Nanobody substitutions against a GreA/GreB C-terminal domain

The target is a transcription elongation factor GreA/GreB C-terminal domain-containing protein from Candidatus Buchananbacteria, possibly just one domain of it: MPKEITIGSKIIIEINGQIKNLQIVGSADVDVNHGKISYLSPIGESLLGRKVGEIVEVKLANGKVIKTRIVKIY

The starting binder is a nanobody (VHH) of 123 residues: QVQLVESGGGLVQAGGSLRLSCTASGRTSSLFSMAWFRQAPGKERDRVSAILWSNGRTWYHDSVKGRFTISRDNAKNTVYLQMNSLKPEDTAVYYCAAREPLGDNPFPYTVYWGQGTQVTVSS

The site on the target includes helical residues P42, I43, E45 and S46, loop residues Y39, L40, S41 and R50, and strand residues I37, K59, L60, A61, K64 and I66. Numbering runs sequentially along each chain and follows no antibody scheme. None of these binders has been made or assayed, so every structure and outcome is a computed prediction. All substitutions are in the binder, and each trial is built on and compared with the best design so far.

Trial 1 makes S33T and P106F. S33 in CDR1 hydrogen bonds to target E45, while P106 in CDR3 rests against target I43 and I66 and shares a backbone hydrogen bond with I43. The variant is predicted to bind far worse and is dropped. It cannot be placed reliably on the target. Losing proline's rigidity may disturb the loop, or threonine's methyl may crowd the interface.

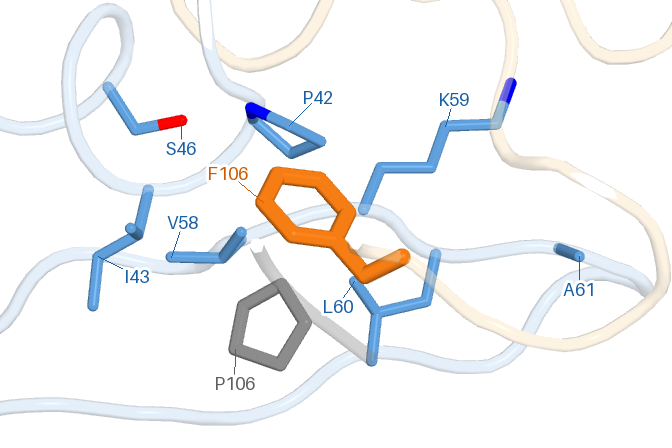
P106F overlaid on the earlier pose near target I43 and L60, with the old side chain gray, the new one orange and target residues blue. Here and below, any dashes link polar atoms that lie close in one sampled model; the description keeps to bonds found in a majority of the models.

Trial 2 pairs F32Y with W53S. F32 in CDR1 lies against target S41 and P42, and W53 in CDR2 has no lasting contact. The modelled interface improves, and both substitutions are carried forward. Y32 keeps the ring contacts and adds a hydrogen bond to the backbone of target L40. S53 grazes target K59, whose new partner is the backbone of binder L31. The added hydroxyl could help, as could removing the bulky tryptophan.

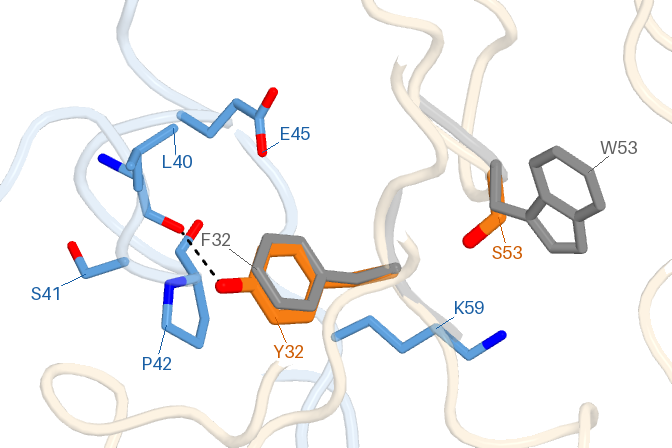
F32Y and W53S with target L40, S41, P42 and K59.

Trial 3 combines R57G and F107Y. R57 in CDR2 hydrogen bonds to the backbone of target L48 and leans on the like-charged target R50. F107 in CDR3 sits on target V32, I37 and I43. Predicted affinity is about the same, and neither is kept. G57 loses contact, while Y107 covers the same hydrophobic patch. Relief of charge repulsion may offset the lost arginine contacts.

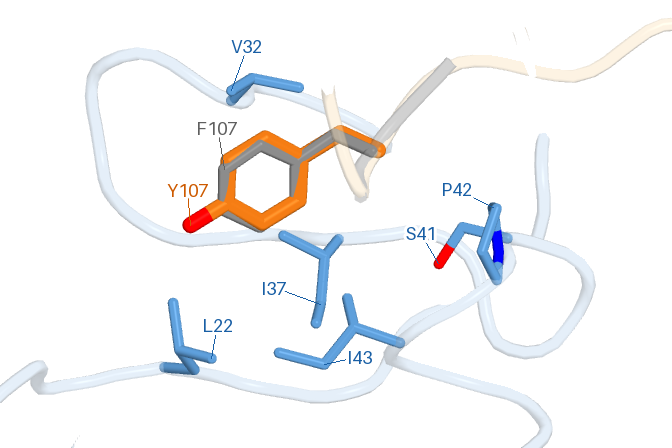
F107Y with target V32, I37 and I43.

Trial 4 makes P108M and Y109N in CDR3. P108 only brushes target P42, whereas Y109 lies across target L40, S41 and P42. This pair is predicted to destabilize the complex and is discarded. Both new side chains merely skim the surface. Binder P106 gains contact with target L60, but binder L31 and R99 lose their polar bonds to the target. Asparagine is probably too small to replace the ring.

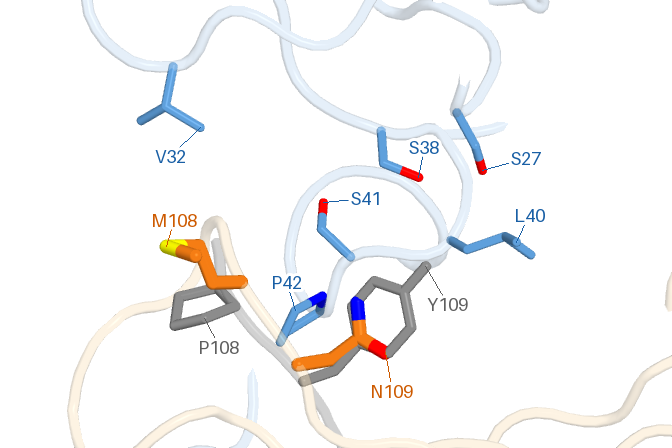
Y109N and P108M with target L40, S41 and P42.

Trial 5 introduces N55L and G103N. N55 in CDR2 lightly contacts target R50, and G103 in CDR3 forms a backbone-to-backbone hydrogen bond with target A61. Predicted affinity falls sharply, so the pair is set aside. The binding arrangement becomes uncertain. The close approach to A61 may need glycine's small size and flexibility, although leucine beside a charged residue could also contribute.

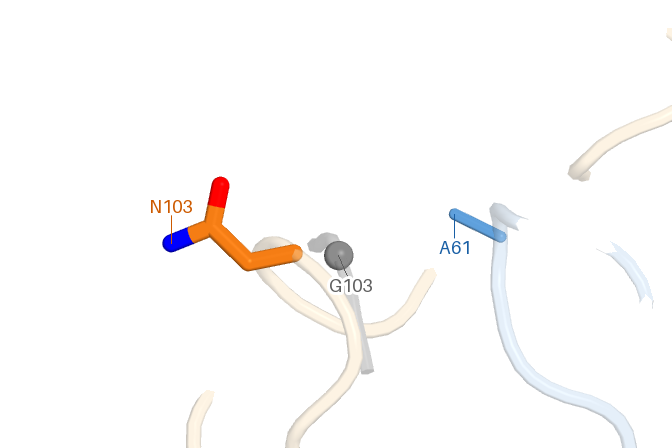
G103N with target A61.

Trial 6 makes L52G and R99L. L52 in CDR2 rests on target E45. R99 in CDR3 forms a salt bridge with that glutamate, lies against target L40 and hydrogen bonds to its backbone. The modelled interface deteriorates greatly, and the variant is dropped. No dependable placement emerges. Stripping two partners from E45 at once may leave it poorly supported.

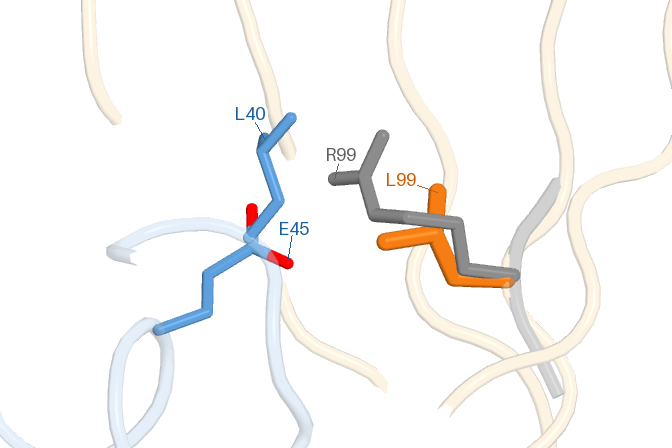
R99L overlaid on the earlier pose, with target L40 and E45.

Trial 7 joins D104N with F107Y, both in CDR3. D104 touches target K64 and forms a salt bridge with it, and F107 covers target V32, I37 and I43. The variant is predicted to bind better and becomes the best design so far. N104 stays against K64 without the salt bridge, and Y107 keeps the same neighbors. These contacts do not explain the gain.

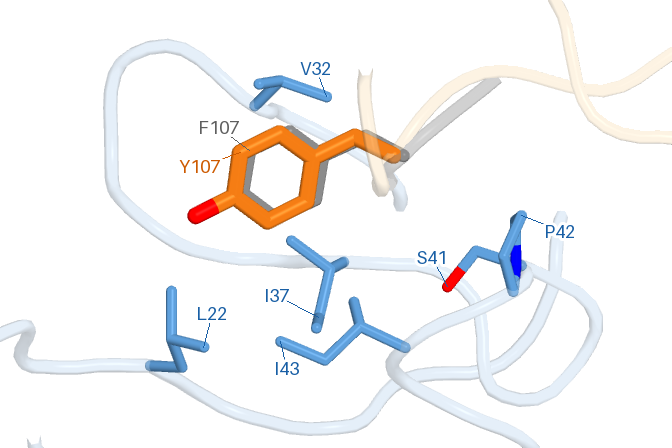
F107Y beside target L22, V32, I37 and I43.

Trial 8 replaces two tyrosines through Y32R and Y107L. Y32 hydrogen bonds to the backbone of target L40 and covers target S41 and P42, while Y107 occupies the target's V32, I37 and I43 patch. Binding is predicted to be much worse, and both tyrosines stay. The variant finds no convincing position. Flexible arginine and smaller leucine may each be a poor stand-in for a flat ring.

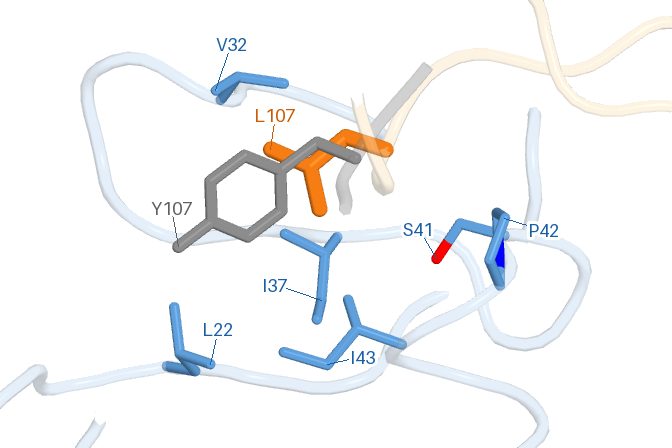
Y107L with target V32, I37 and I43.

Trial 9 makes R99L and V111I in CDR3. In this design R99 only rests against target L40, and V111 has no steady partner. Predicted affinity rises, and both are kept. L99 retains the L40 contact, I111 just reaches L40, and binder framework residue F37 now meets it too. Binder Y32 gains contact with target E45, and binder Y109 hydrogen bonds to target S38. More hydrophobic surroundings probably suit L40. The result also casts suspicion on L52G in trial 6, although R99 still had its polar bonds then.

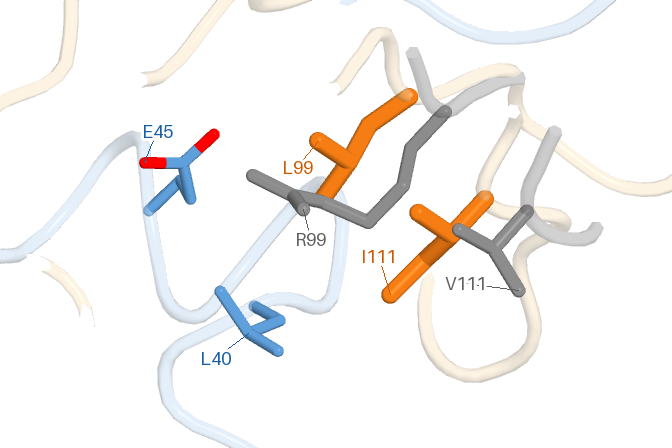
R99L and V111I with target L40 and E45.

Trial 10 tries L99Q and Y107R. L99 contacts target L40, and Y107 contacts target V32, I37 and I43. These substitutions are predicted to destabilize the complex severely and are not retained. Where the binder sits is no longer clear. Both put polar groups against hydrophobic surfaces, a likely cost, though arginine was accommodated at 99 earlier.

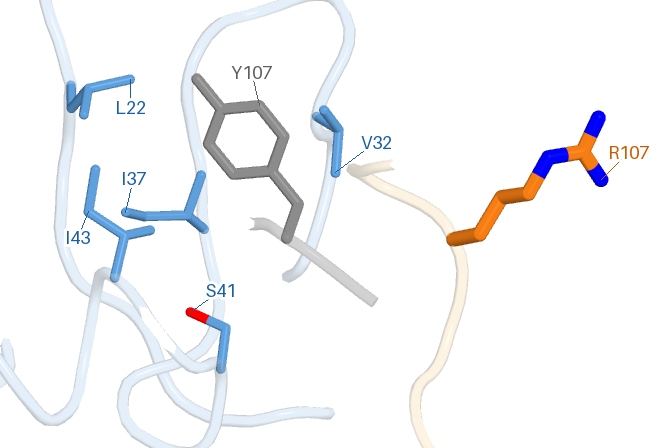
Y107R overlaid on the earlier pose, with target V32, I37 and I43.

Trial 11 makes L52I and P106T. L52 lies against target E45, and P106 touches target I43 and I66, with a backbone hydrogen bond to I43. Predicted affinity drops steeply, and the pair is discarded. The model gives no trustworthy arrangement. Isoleucine is the milder change, so together with trial 1 this suggests that proline helps shape CDR3, though neither trial isolates it.

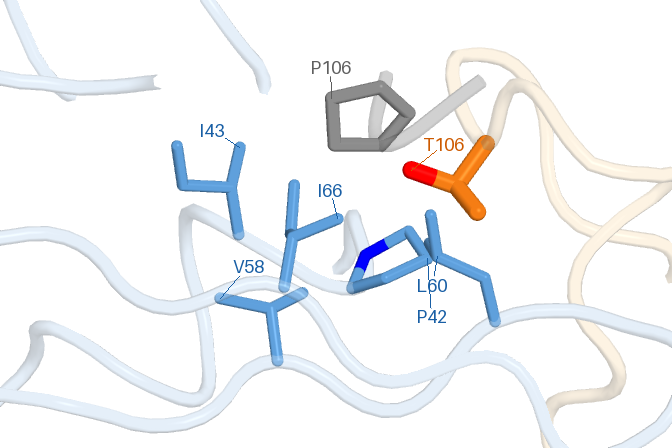
P106T overlaid on the earlier pose, with target I43 and I66.

Trial 12 brings in S33H and L52R. Both old residues meet target E45, S33 through a hydrogen bond and L52 through nonpolar contact. The variant is predicted to bind far worse and is dropped. H33 touches and hydrogen bonds to E45, while R52 forms a salt bridge with it and hydrogen bonds to target S46. However, binder R47 loses target L40, and binder W59 loses target L48. The larger side chains may pry neighboring surfaces apart, outweighing the new bonds.

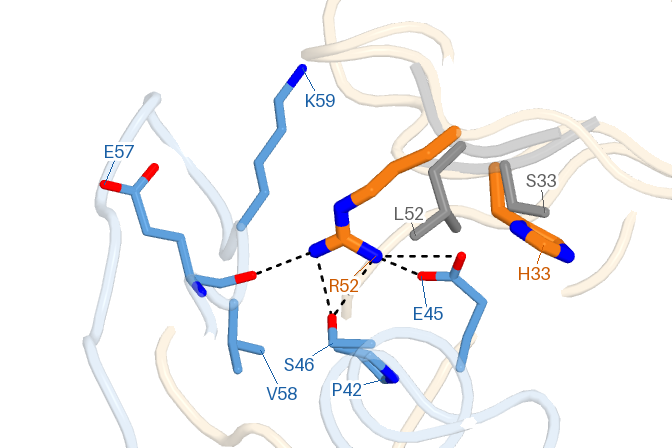
L52R and S33H with target E45 and S46.

Trial 13 pairs Y32F with L52V. Y32 covers target S41, P42 and E45 and hydrogen bonds to the target's L40 backbone, while L52 rests on E45. The modelled interface is essentially as good as before, and the best design so far stands. F32 keeps the ring contacts without the hydrogen bond, and V52 still reaches E45. The ring seems to matter more than its hydroxyl, and a smaller hydrophobic residue appears acceptable at 52.

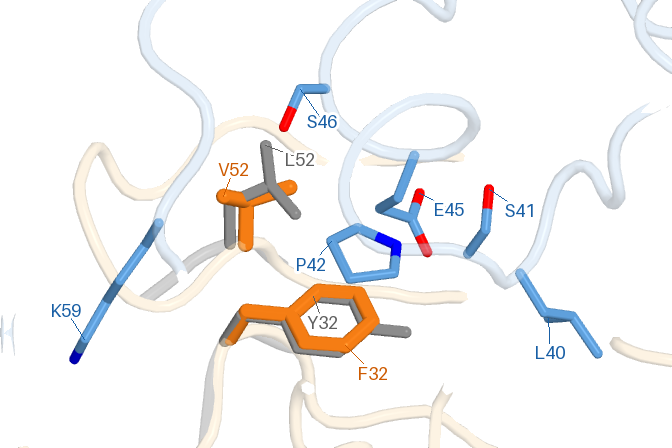
Y32F and L52V with target L40, S41, P42 and E45.

Trial 14 makes Y32F and Y107K. Y32 engages target L40, S41, P42 and E45, and Y107 sits on target V32, I37 and I43. A large fall in affinity is predicted, and neither is kept. The complex has no well-defined geometry. Since F32 was tolerated in trial 13, the likelier cause is lysine's charge on the hydrophobic patch.

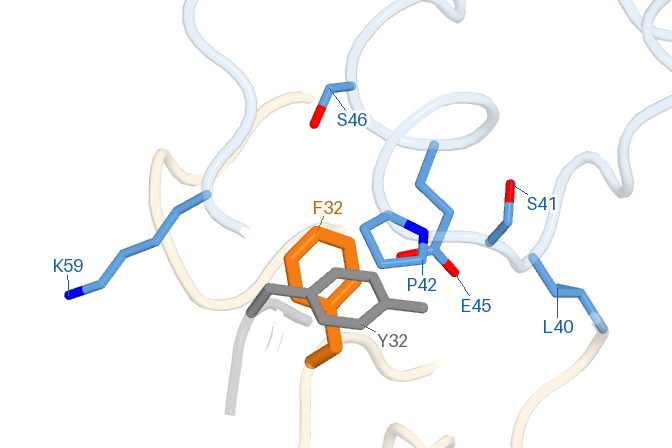
Y32F with target L40, S41, P42 and E45.

Trial 15 combines N104D and P108G. N104 lies against target K64, and P108 makes slight contact with target P42. The pair is predicted to stabilize the complex and is carried forward. D104 restores the salt bridge to K64, and G108 still only grazes P42. Charge pairing or a freer backbone could be responsible. Trial 7 gained while losing this same bridge, so it cannot simply take the credit.

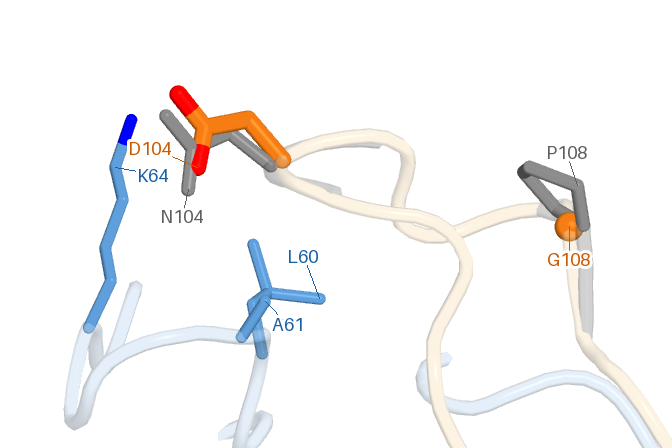
N104D and P108G, with target L60, A61 and K64.

Trial 16 makes L31S and N105Y. The backbone of L31 in CDR1 hydrogen bonds to target K59, and N105 in CDR3 skims target P42 and L60. The modelled interface deteriorates badly, and the variant is set aside. S31 loses contact, and Y105 adds only a light touch on target V32. Binder P101 gains target A61 and binder Y109 gains target E45, but binder Y32 loses target L40, S41 and P42. The loops appear to shift at the expense of that ring.

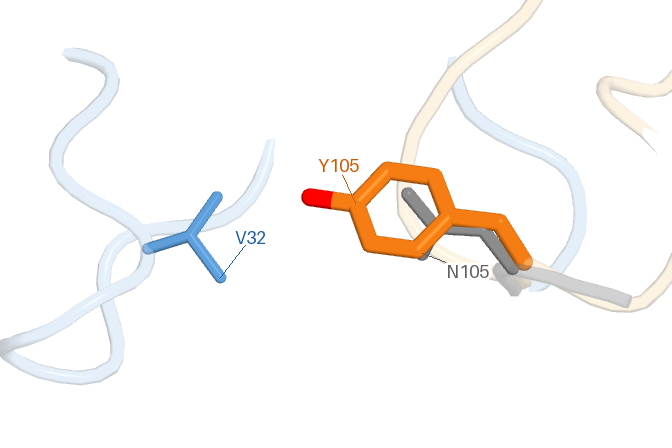
N105Y with target V32.

Trial 17 introduces R57K and L99W. R57 leans on target R50, and L99 on target L40. Binding is predicted to be far worse, so both old residues remain. K57 hardly reaches R50. W99 touches L40 and hydrogen bonds to its backbone and to target E45, and binder P101 gains target P42. Yet binder F37 and R47 lose L40, and binder Y32 loses target S41. Tryptophan's bulk probably displaces the framework from L40.

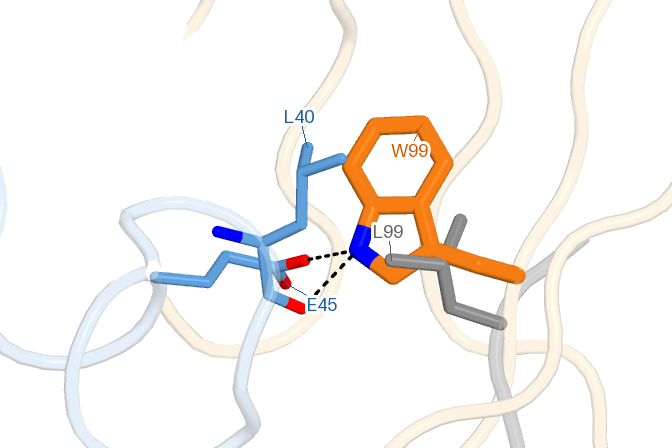
L99W with target L40 and E45.

Trial 18 makes S33Y and R57Y. S33 hydrogen bonds to target E45, and R57 lies against target R50. Predicted affinity falls a long way, and the pair is dropped. Y33 presses on target L40 and E45 without the hydrogen bond, and Y57 has no stable partner. Binder F37 and R47 lose L40, and binder W59 loses target L48. The resemblance to trial 12 suggests crowding at position 33.

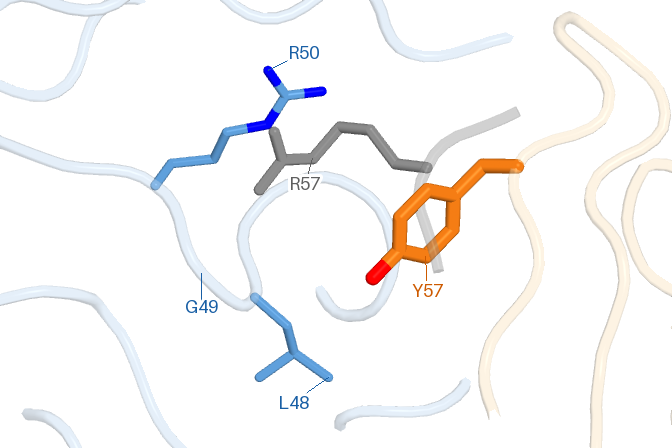
R57Y with target L48, G49 and R50.

The best design overall comes from trial 15 and carries F32Y, W53S, R99L, F107Y, P108G and V111I, with position 104 back at aspartate. It has a confidently modelled interface and is predicted to bind far better than the start: QVQLVESGGGLVQAGGSLRLSCTASGRTSSLYSMAWFRQAPGKERDRVSAILSSNGRTWYHDSVKGRFTISRDNAKNTVYLQMNSLKPEDTAVYYCAALEPLGDNPYGYTIYWGQGTQVTVSS

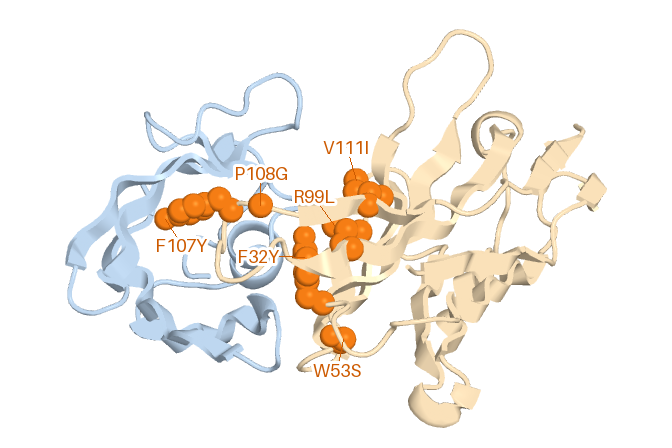
The whole final complex, with the target pale blue, the binder pale orange and side chains that differ from the start as orange spheres.

Because substitutions came in pairs, preferences at single positions remain inferences. The predictions favor aromatic rings at binder position 107 over target V32, I37 and I43, at 32 over target S41 and P42, and at 109 across target L40 to P42. Phenylalanine or tyrosine serves at 32 and 107. Target L40 appears best enclosed by a moderate hydrophobic residue such as binder L99, alongside binder F37 and R47. Around target E45, the favored arrangement is a small serine at binder 33, leucine or valine at 52, and the salt bridge from binder R47.

The predictions also favor keeping binder G103 and P106, whose backbones bond to target A61 and I43, while either aspartate or asparagine can face target K64 from binder 104. They disfavor positive charge at 107, bulky side chains at 33 or 99, and glycine or arginine at 52. Above all, they weigh against adding polar bonds at the cost of the close fit around target L40 and L48.